# Mutating a nanobody against a helix-turn-helix protein

Target, a Micrococcales helix-turn-helix protein (possibly a single domain of it): MARSRVSDADREFGQHLGEYLRDVRTSAKLSAQQVAEASSLSIDTVRSIETGRIKAPSFFTVAHIASALGLGLDQIRDAIEVRQAGRRS

Starting nanobody: QVKLQESGGGLVQPGESLTLSCAVSVRISRILALGWYRQAPGKQREMVASIYNGGESNYLDSVKGRFTVSRDNTKNTVKLQMNSLKPEDTAIYYCNARRTIGVDLVDYWGQGTQVTVSS

Here is the predicted structure of the unmutated complex.
Amino acid sequence: MARSRVSDADREFGQHLGEYLRDVRTSAKLSAQQVAEASSLSIDTVRSIETGRIKAPSFFTVAHIASALGLGLDQIRDAIEVRQAGRRS
Amino acid sequence: QVKLQESGGGLVQPGESLTLSCAVSVRISRILALGWYRQAPGKQREMVASIYNGGESNYLDSVKGRFTVSRDNTKNTVKLQMNSLKPEDTAIYYCNARRTIGVDLVDYWGQGTQVTVSS
């Protein structure tokens, strides 16, 4: 059964998004619970985004987490592009 | 670059109150944490109060119940209400902004404002 290129690209993007958000959170020494409370999300949702289990979280979900971490959406996009190119920032 | 400008310091008697204010040059919704640190002569700089963009506040134990940190996103300021001041609160108070750059945290500091509580 052939998989869509859009589906594979979405999976990769979601994994990089989750990895970046986790890296920022752990660098800030914030728990997943603290981010969940600040974002008005369940802790399971935060963890699922960070692991890439949620492949394409909604814009509003990402915006709430970004706000909790003091991130602009442009910072997130730039960080994901670096990770897709095989670089770490 | 984040510029921070403190105001509100001065000389007061024990038991009196002061309000410190800090104007921030960027939208404070883009700042992970804002807060106040202080440094007394011969001591290391210590965190007095901090407030995360998500609203959680943390306080030094010795000021808990007397000091309140708050922010105003519209005026782009963070304030420290200092009540029941004691001589041991005498210090230079610094506004701090902690911003996320990439995965790193970068701290920005104001020049400080002197608070002196007479003994």

The site is mostly helical. Target Y20, V24, A28 and L69 offer nonpolar surface alongside polar S27, Q34 and Q75, while target loops contribute L30 and the G70–L71–G72 stretch. Numbering is sequential along each chain and follows no antibody scheme.

The nanobody uses all three binding loops. In CDR1, R30 rests on target G72, and L32 on target A28 and L69. In CDR2, Y52 meets target L30, while N53 and E56 hydrogen-bond to the target's S67 backbone and Q34, respectively. CDR3 runs along the target helix bearing Y20 to A28.

All structures and binding effects here are computed predictions; none has been measured. Each design is built on and compared with the baseline, the best design so far.

## I31Y+G102F

Q: What happens when I31Y+G102F adds aromatic rings to CDR1 and CDR3?

A: Computed binding goes down sharply. In the baseline, I31 grazes target G70 and the G102 backbone hydrogen-bonds to target Y20; the mutant has no reliable placement. Phenylalanine may crowd a spot suited to glycine, but either mutation could be responsible.

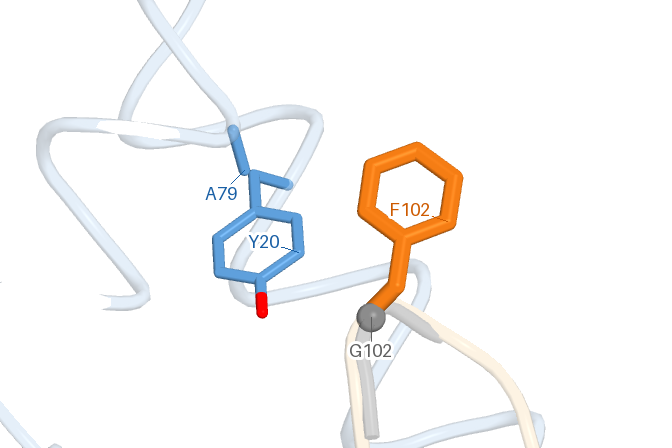
G102F near target Y20 and A79, with the old side chain in gray, the new one in orange and target residues in blue. Each close-up shows one of several predicted models, with close polar atoms joined by dashes; the description keeps to bonds found in a majority of the models.

## I31V+T100P

Q: How does I31V+T100P, which puts proline in CDR3, fare?

A: It ranks about the same. V31 skims target G70 as isoleucine does. Like threonine, P100 sits against target V24 and L71 and keeps the backbone hydrogen bond to target Q75, suggesting that the threonine hydroxyl is dispensable.

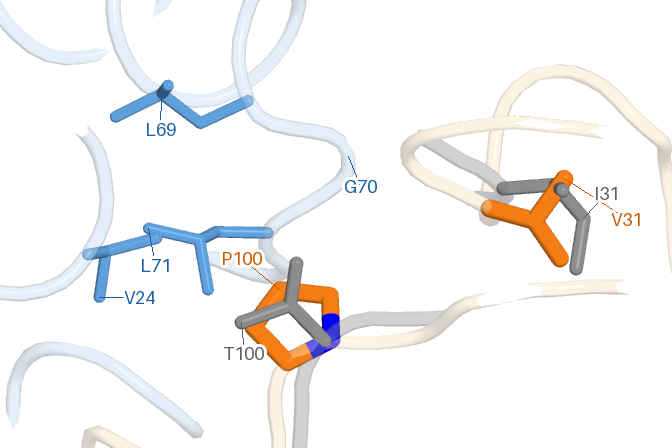
T100P and I31V with target V24, L69, G70 and L71.

## L32F+L105I

Q: L32F+L105I exchanges leucines for other hydrophobic residues. What follows?

A: The design is predicted to bind worse. Baseline L32 lies against target A28 and L69, and L105 against target S27 and A28. The mutant cannot be positioned with confidence. Since both replacements are nonpolar, size or shape is the likely problem.

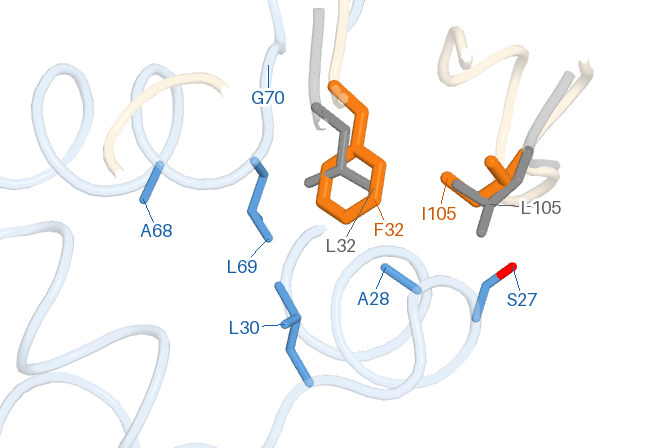
L32F and L105I with target residues including S27, A28 and L69.

## V103P

Q: What does V103P do in the middle of CDR3?

A: It underperforms badly in silico. V103 contacts target Y20 and D23, and its backbone hydrogen-bonds to target S27. With proline, no dependable complex emerges. Proline lacks an amide hydrogen and restricts the backbone, so it may break that bond or bend the loop away.

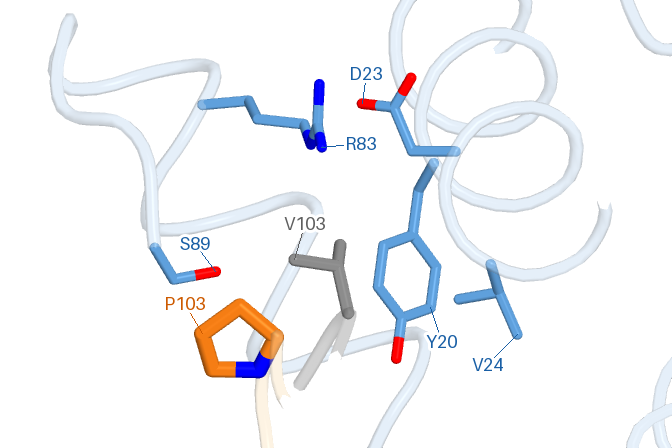
V103P laid onto the baseline's pose, with target residues including Y20, D23 and V24.

## T100I+I101V

Q: How do the neighboring CDR3 mutations T100I+I101V compare with the baseline?

A: Computed binding goes up greatly, and this becomes the baseline. I100 keeps threonine's contacts with target V24 and L71 and its backbone bond to target Q75. V101 brushes that glutamine, whereas I101 has no steady contact. Replacing a hydroxyl with hydrocarbon plausibly suits the nonpolar patch, though this design cannot divide the credit.

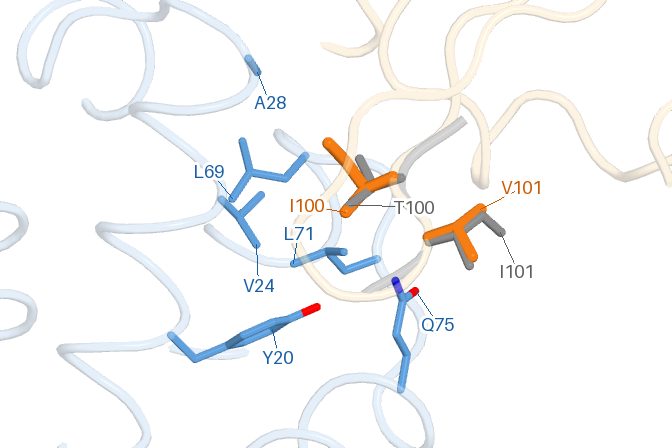
T100I and I101V with target residues including V24, L71 and Q75.

## S29D+A33N

Q: Does the added CDR1 polarity of S29D+A33N matter?

A: Predicted binding is essentially unchanged. Residue 29 only skims target G70, as serine or aspartate, and neither A33 nor N33 steadily reaches the target. The new polar groups apparently find no partner there.

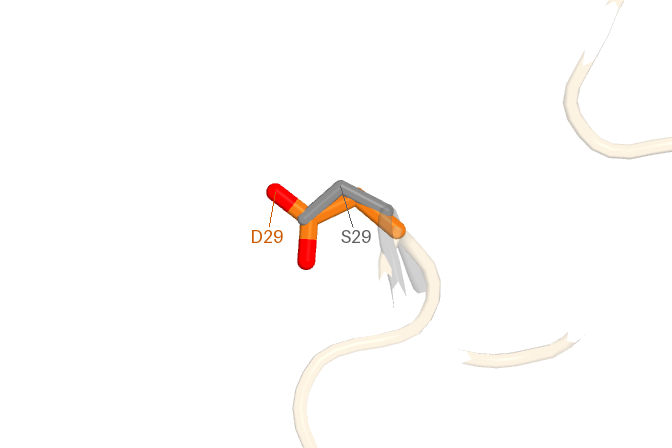
S29D, with no target residue close enough to draw.

## L32P+I100R

Q: What comes of L32P+I100R, a proline in CDR1 and a charge in CDR3?

A: This is expected to be a much weaker binder. Baseline L32 covers target L69, and I100 covers target V24 and L71; the mutant finds no convincing placement. Arginine may bring charge onto nonpolar surface, and proline may distort CDR1, but their effects are not separated.

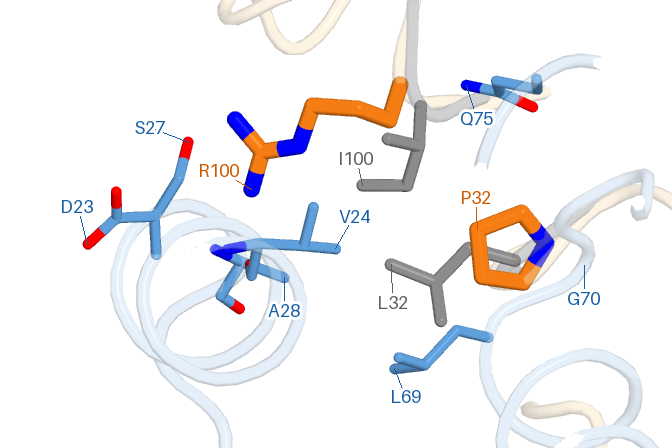
I100R and L32P laid onto the baseline's pose, with target residues including V24, L69 and Q75.

## R30Y+I31Y

Q: Where do the adjacent CDR1 tyrosines of R30Y+I31Y rank?

A: They rank worse. R30's packing against target G72 is lost, and both tyrosines merely graze target G70. Elsewhere, I100 gains contact with target L69 and L105 with target A28, without rescuing the design. Flexible arginine may follow this target loop better than a rigid ring does.

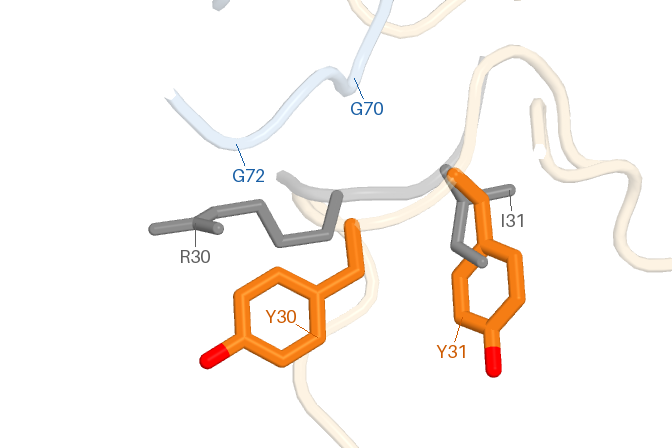
R30Y and I31Y beside target G70 and G72.

## L32H+G102N

Q: L32H+G102N places polar side chains in CDR1 and CDR3. What is the result?

A: It is predicted to bind far worse. H32 trades leucine's packing on target L69 for a hydrogen bond to that residue's backbone, while N102 retains the backbone bond to target Y20. Binder Y52 loses target L30, although N53, I100 and L105 gain contacts with target G70, L69 and A28, respectively. The new contacts may not repay the lost leucine packing or the cost of replacing glycine.

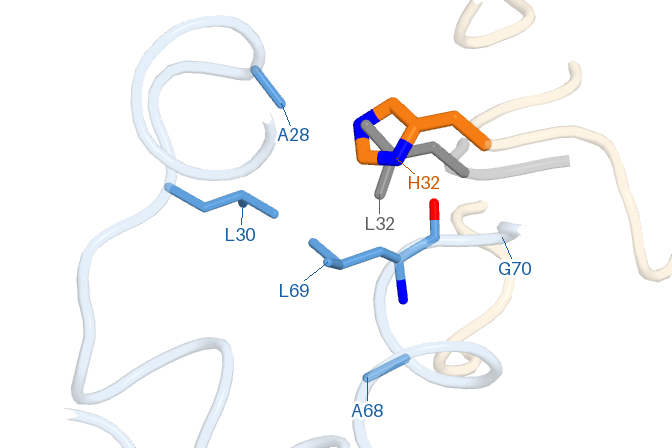
L32H with target residues including A28, L30 and L69.

## V101I+V106I

Q: What is the effect of slightly enlarging CDR3 side chains with V101I+V106I?

A: Computed binding holds steady. Residue 101 lightly touches target Q75 either way, and residue 106 has no lasting contact. Because restoring I101 has no evident cost here, T100I probably explains the earlier gain.

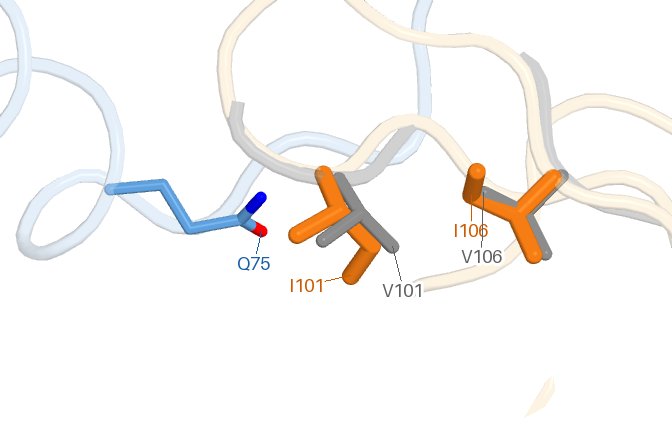
V101I and V106I with target Q75.

## S29V+I31F

Q: How does a more hydrophobic CDR1, S29V+I31F, perform?

A: It ranks level with the baseline. Both positions still only brush target G70, so they seem too peripheral to bury much surface. Added contacts of I100 with target L69 and L105 with target A28 bring no clear benefit.

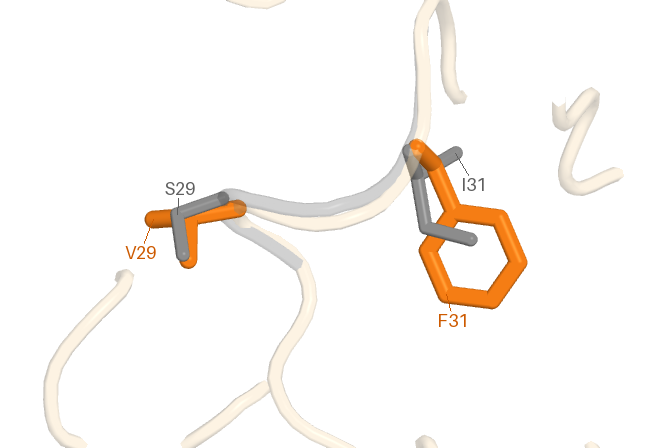
I31F and S29V, with no target residue near enough to show.

## R30N+G102S

Q: What do the small polar residues of R30N+G102S do?

A: The design underperforms in silico. Where R30 rests on target G72, the shorter N30 makes only glancing contact with target G70, L71 and G72. S102 preserves the backbone bond to target Y20. Lost reach at 30 or lost backbone freedom at 102 could explain the decline.

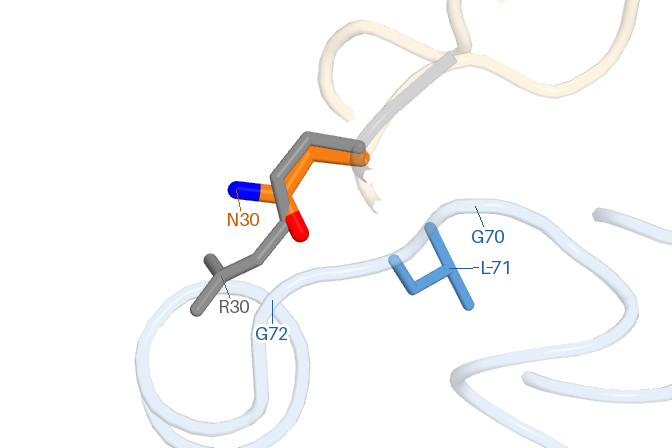
R30N beside target G70, L71 and G72.

## I31V

Q: What does I31V do on its own?

A: Predicted binding stays about the same. The smaller valine keeps isoleucine's faint contact with target G70. Binder Y52 loses its packing against target L30, which hints that this CDR2 contact is not critical.

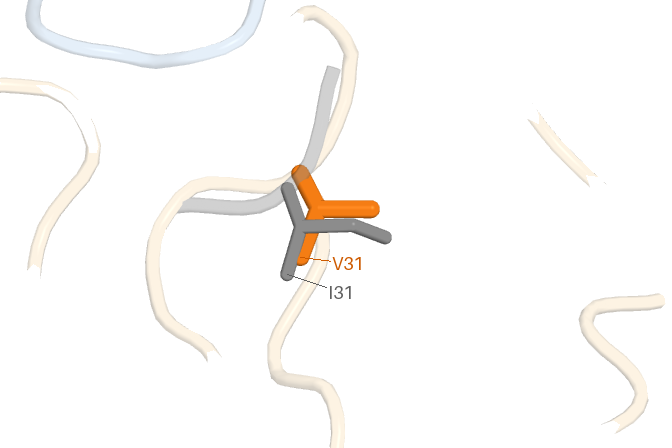
I31V, with no target residue within drawing distance.

## S29K+L32N

Q: How does CDR1 respond to S29K+L32N?

A: Computed binding goes down steeply. Baseline S29 skims target G70 and L32 lies against target L69, but the mutant's placement is uncertain. Position 29 has accepted aspartate and valine, so suspicion falls on polar asparagine facing a leucine, although lysine may contribute.

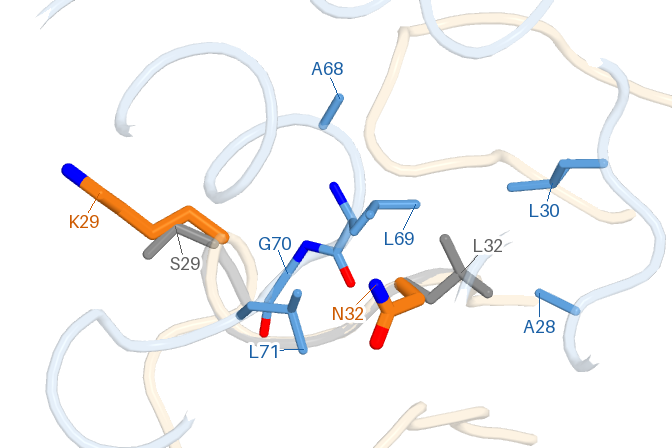
L32N and S29K laid onto the baseline's pose, with target residues including A28, L69 and G70.

## L105V

Q: What happens when L105V shortens a CDR3 side chain?

A: The design is predicted to bind better and becomes the baseline, retaining T100I+I101V. L105 only grazes target S27 and A28 in the previous baseline, whereas V105 settles against that alanine. The gain belongs to this single mutation, plausibly because compact valine fits more closely against the helix.

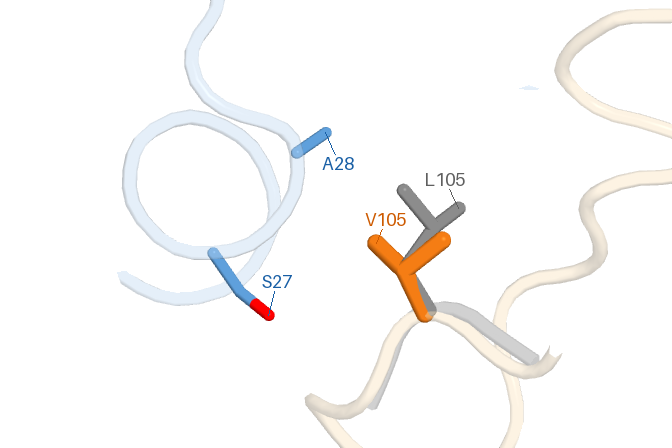
L105V beside target S27 and A28.

## D104H

Q: Does removing a negative charge from CDR3 with D104H matter?

A: The ranking hardly moves. Aspartate and histidine both touch target S27 only lightly, suggesting that the charge contributes little to the interface.

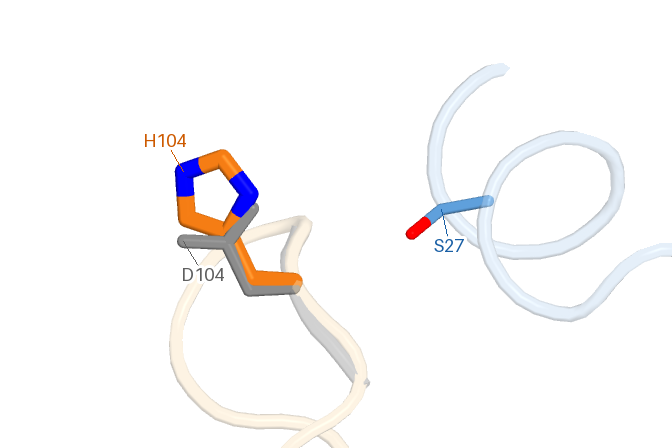
D104H beside target S27.

## I100W+V103S

Q: I100W+V103S enlarges one CDR3 residue and shrinks another. How does it fare?

A: It ranks far worse. Baseline I100 fits against target V24 and L71, and V103 against target Y20; the mutant yields no trustworthy complex. Tryptophan may be too bulky, serine may cover the tyrosine poorly, or both.

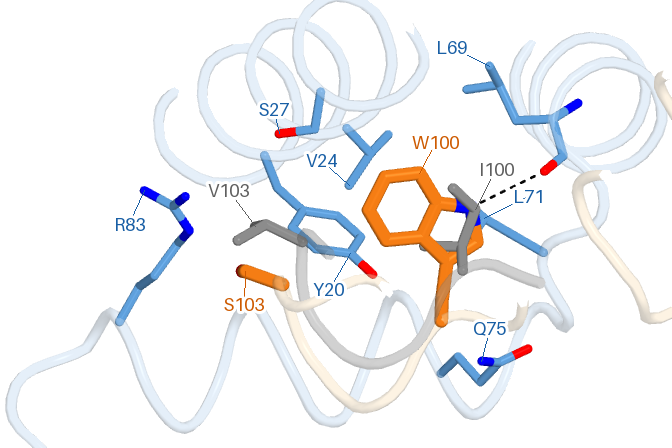
I100W and V103S with target residues including Y20, V24 and L71.

## I100W+G102V

Q: What about I100W+G102V, which enlarges both residues?

A: This is expected to be a far weaker binder. With no reliable placement, neither residue 100's packing nor the backbone bonds to target Q75 and Y20 can be confirmed. Tryptophan is again suspect, but branched valine could also strain the loop where glycine sits.

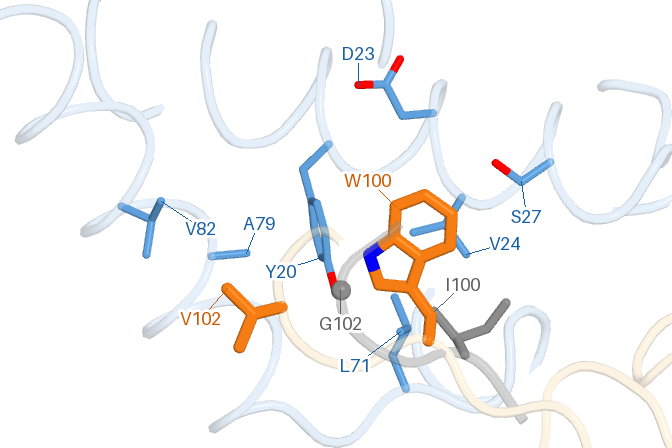
I100W and G102V with target residues including Y20, V24 and L71.

## R98F+G102D

Q: What results when R98F+G102D makes CDR3 more negative?

A: Computed binding goes down. R98's slight contact with target A28 disappears with phenylalanine, while D102 keeps the backbone bond to target Y20. These small contact changes do not explain the loss.

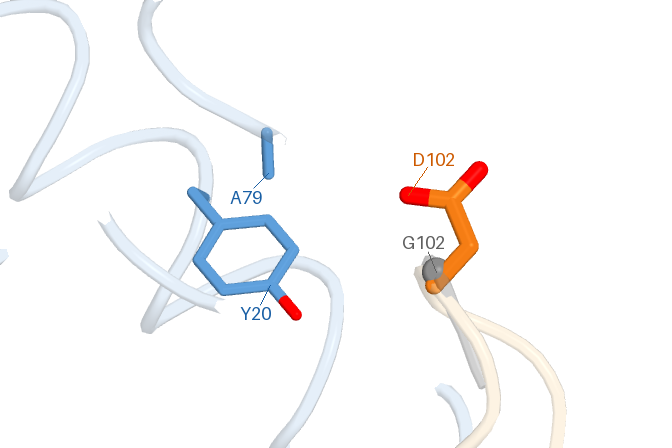
G102D near target Y20 and A79.

## What this target wants from a binder

The best design overall is T100I+I101V+L105V: QVKLQESGGGLVQPGESLTLSCAVSVRISRILALGWYRQAPGKQREMVASIYNGGESNYLDSVKGRFTVSRDNTKNTVKLQMNSLKPEDTAIYYCNARRIVGVDVVDYWGQGTQVTVSS

It is predicted to bind far better than the start, although its modelled interface is only moderately certain. In that model, the unmutated R30 also forms a salt bridge with target D74 and a hydrogen bond to target Q75.

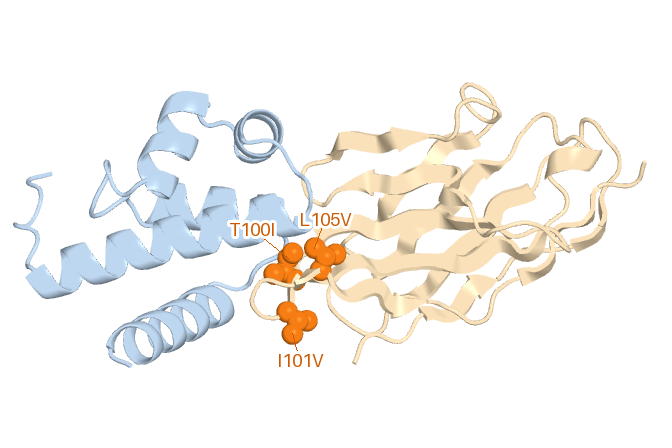
The whole final complex, with the target in pale blue, the binder in pale orange and side chains that differ from the start as orange spheres.

The predictions favor modestly sized aliphatic side chains on the target's nonpolar surface: isoleucine at 100 against target V24 and L71, valine at 103 against target Y20, valine at 105 against target A28, and leucine at 32 against target L69. They also favor a CDR3 shape that lets the backbone at 100, 102 and 103 hydrogen-bond to target Q75, Y20 and S27, respectively. Arginine appears to suit position 30. CDR2 supplies polar contacts through N53 and E56, but its preferences are untested.

The clearest thing to avoid is proline at 103. Every design that replaces R30, L32 or G102, or puts arginine or tryptophan at 100, also ranks worse, though each carries a second mutation that may share the blame. Positions 29, 31, 33, 101, 104 and 106 accept some substitutions with little predicted effect, so the fit of the central side chains appears to matter more than changes around the rim.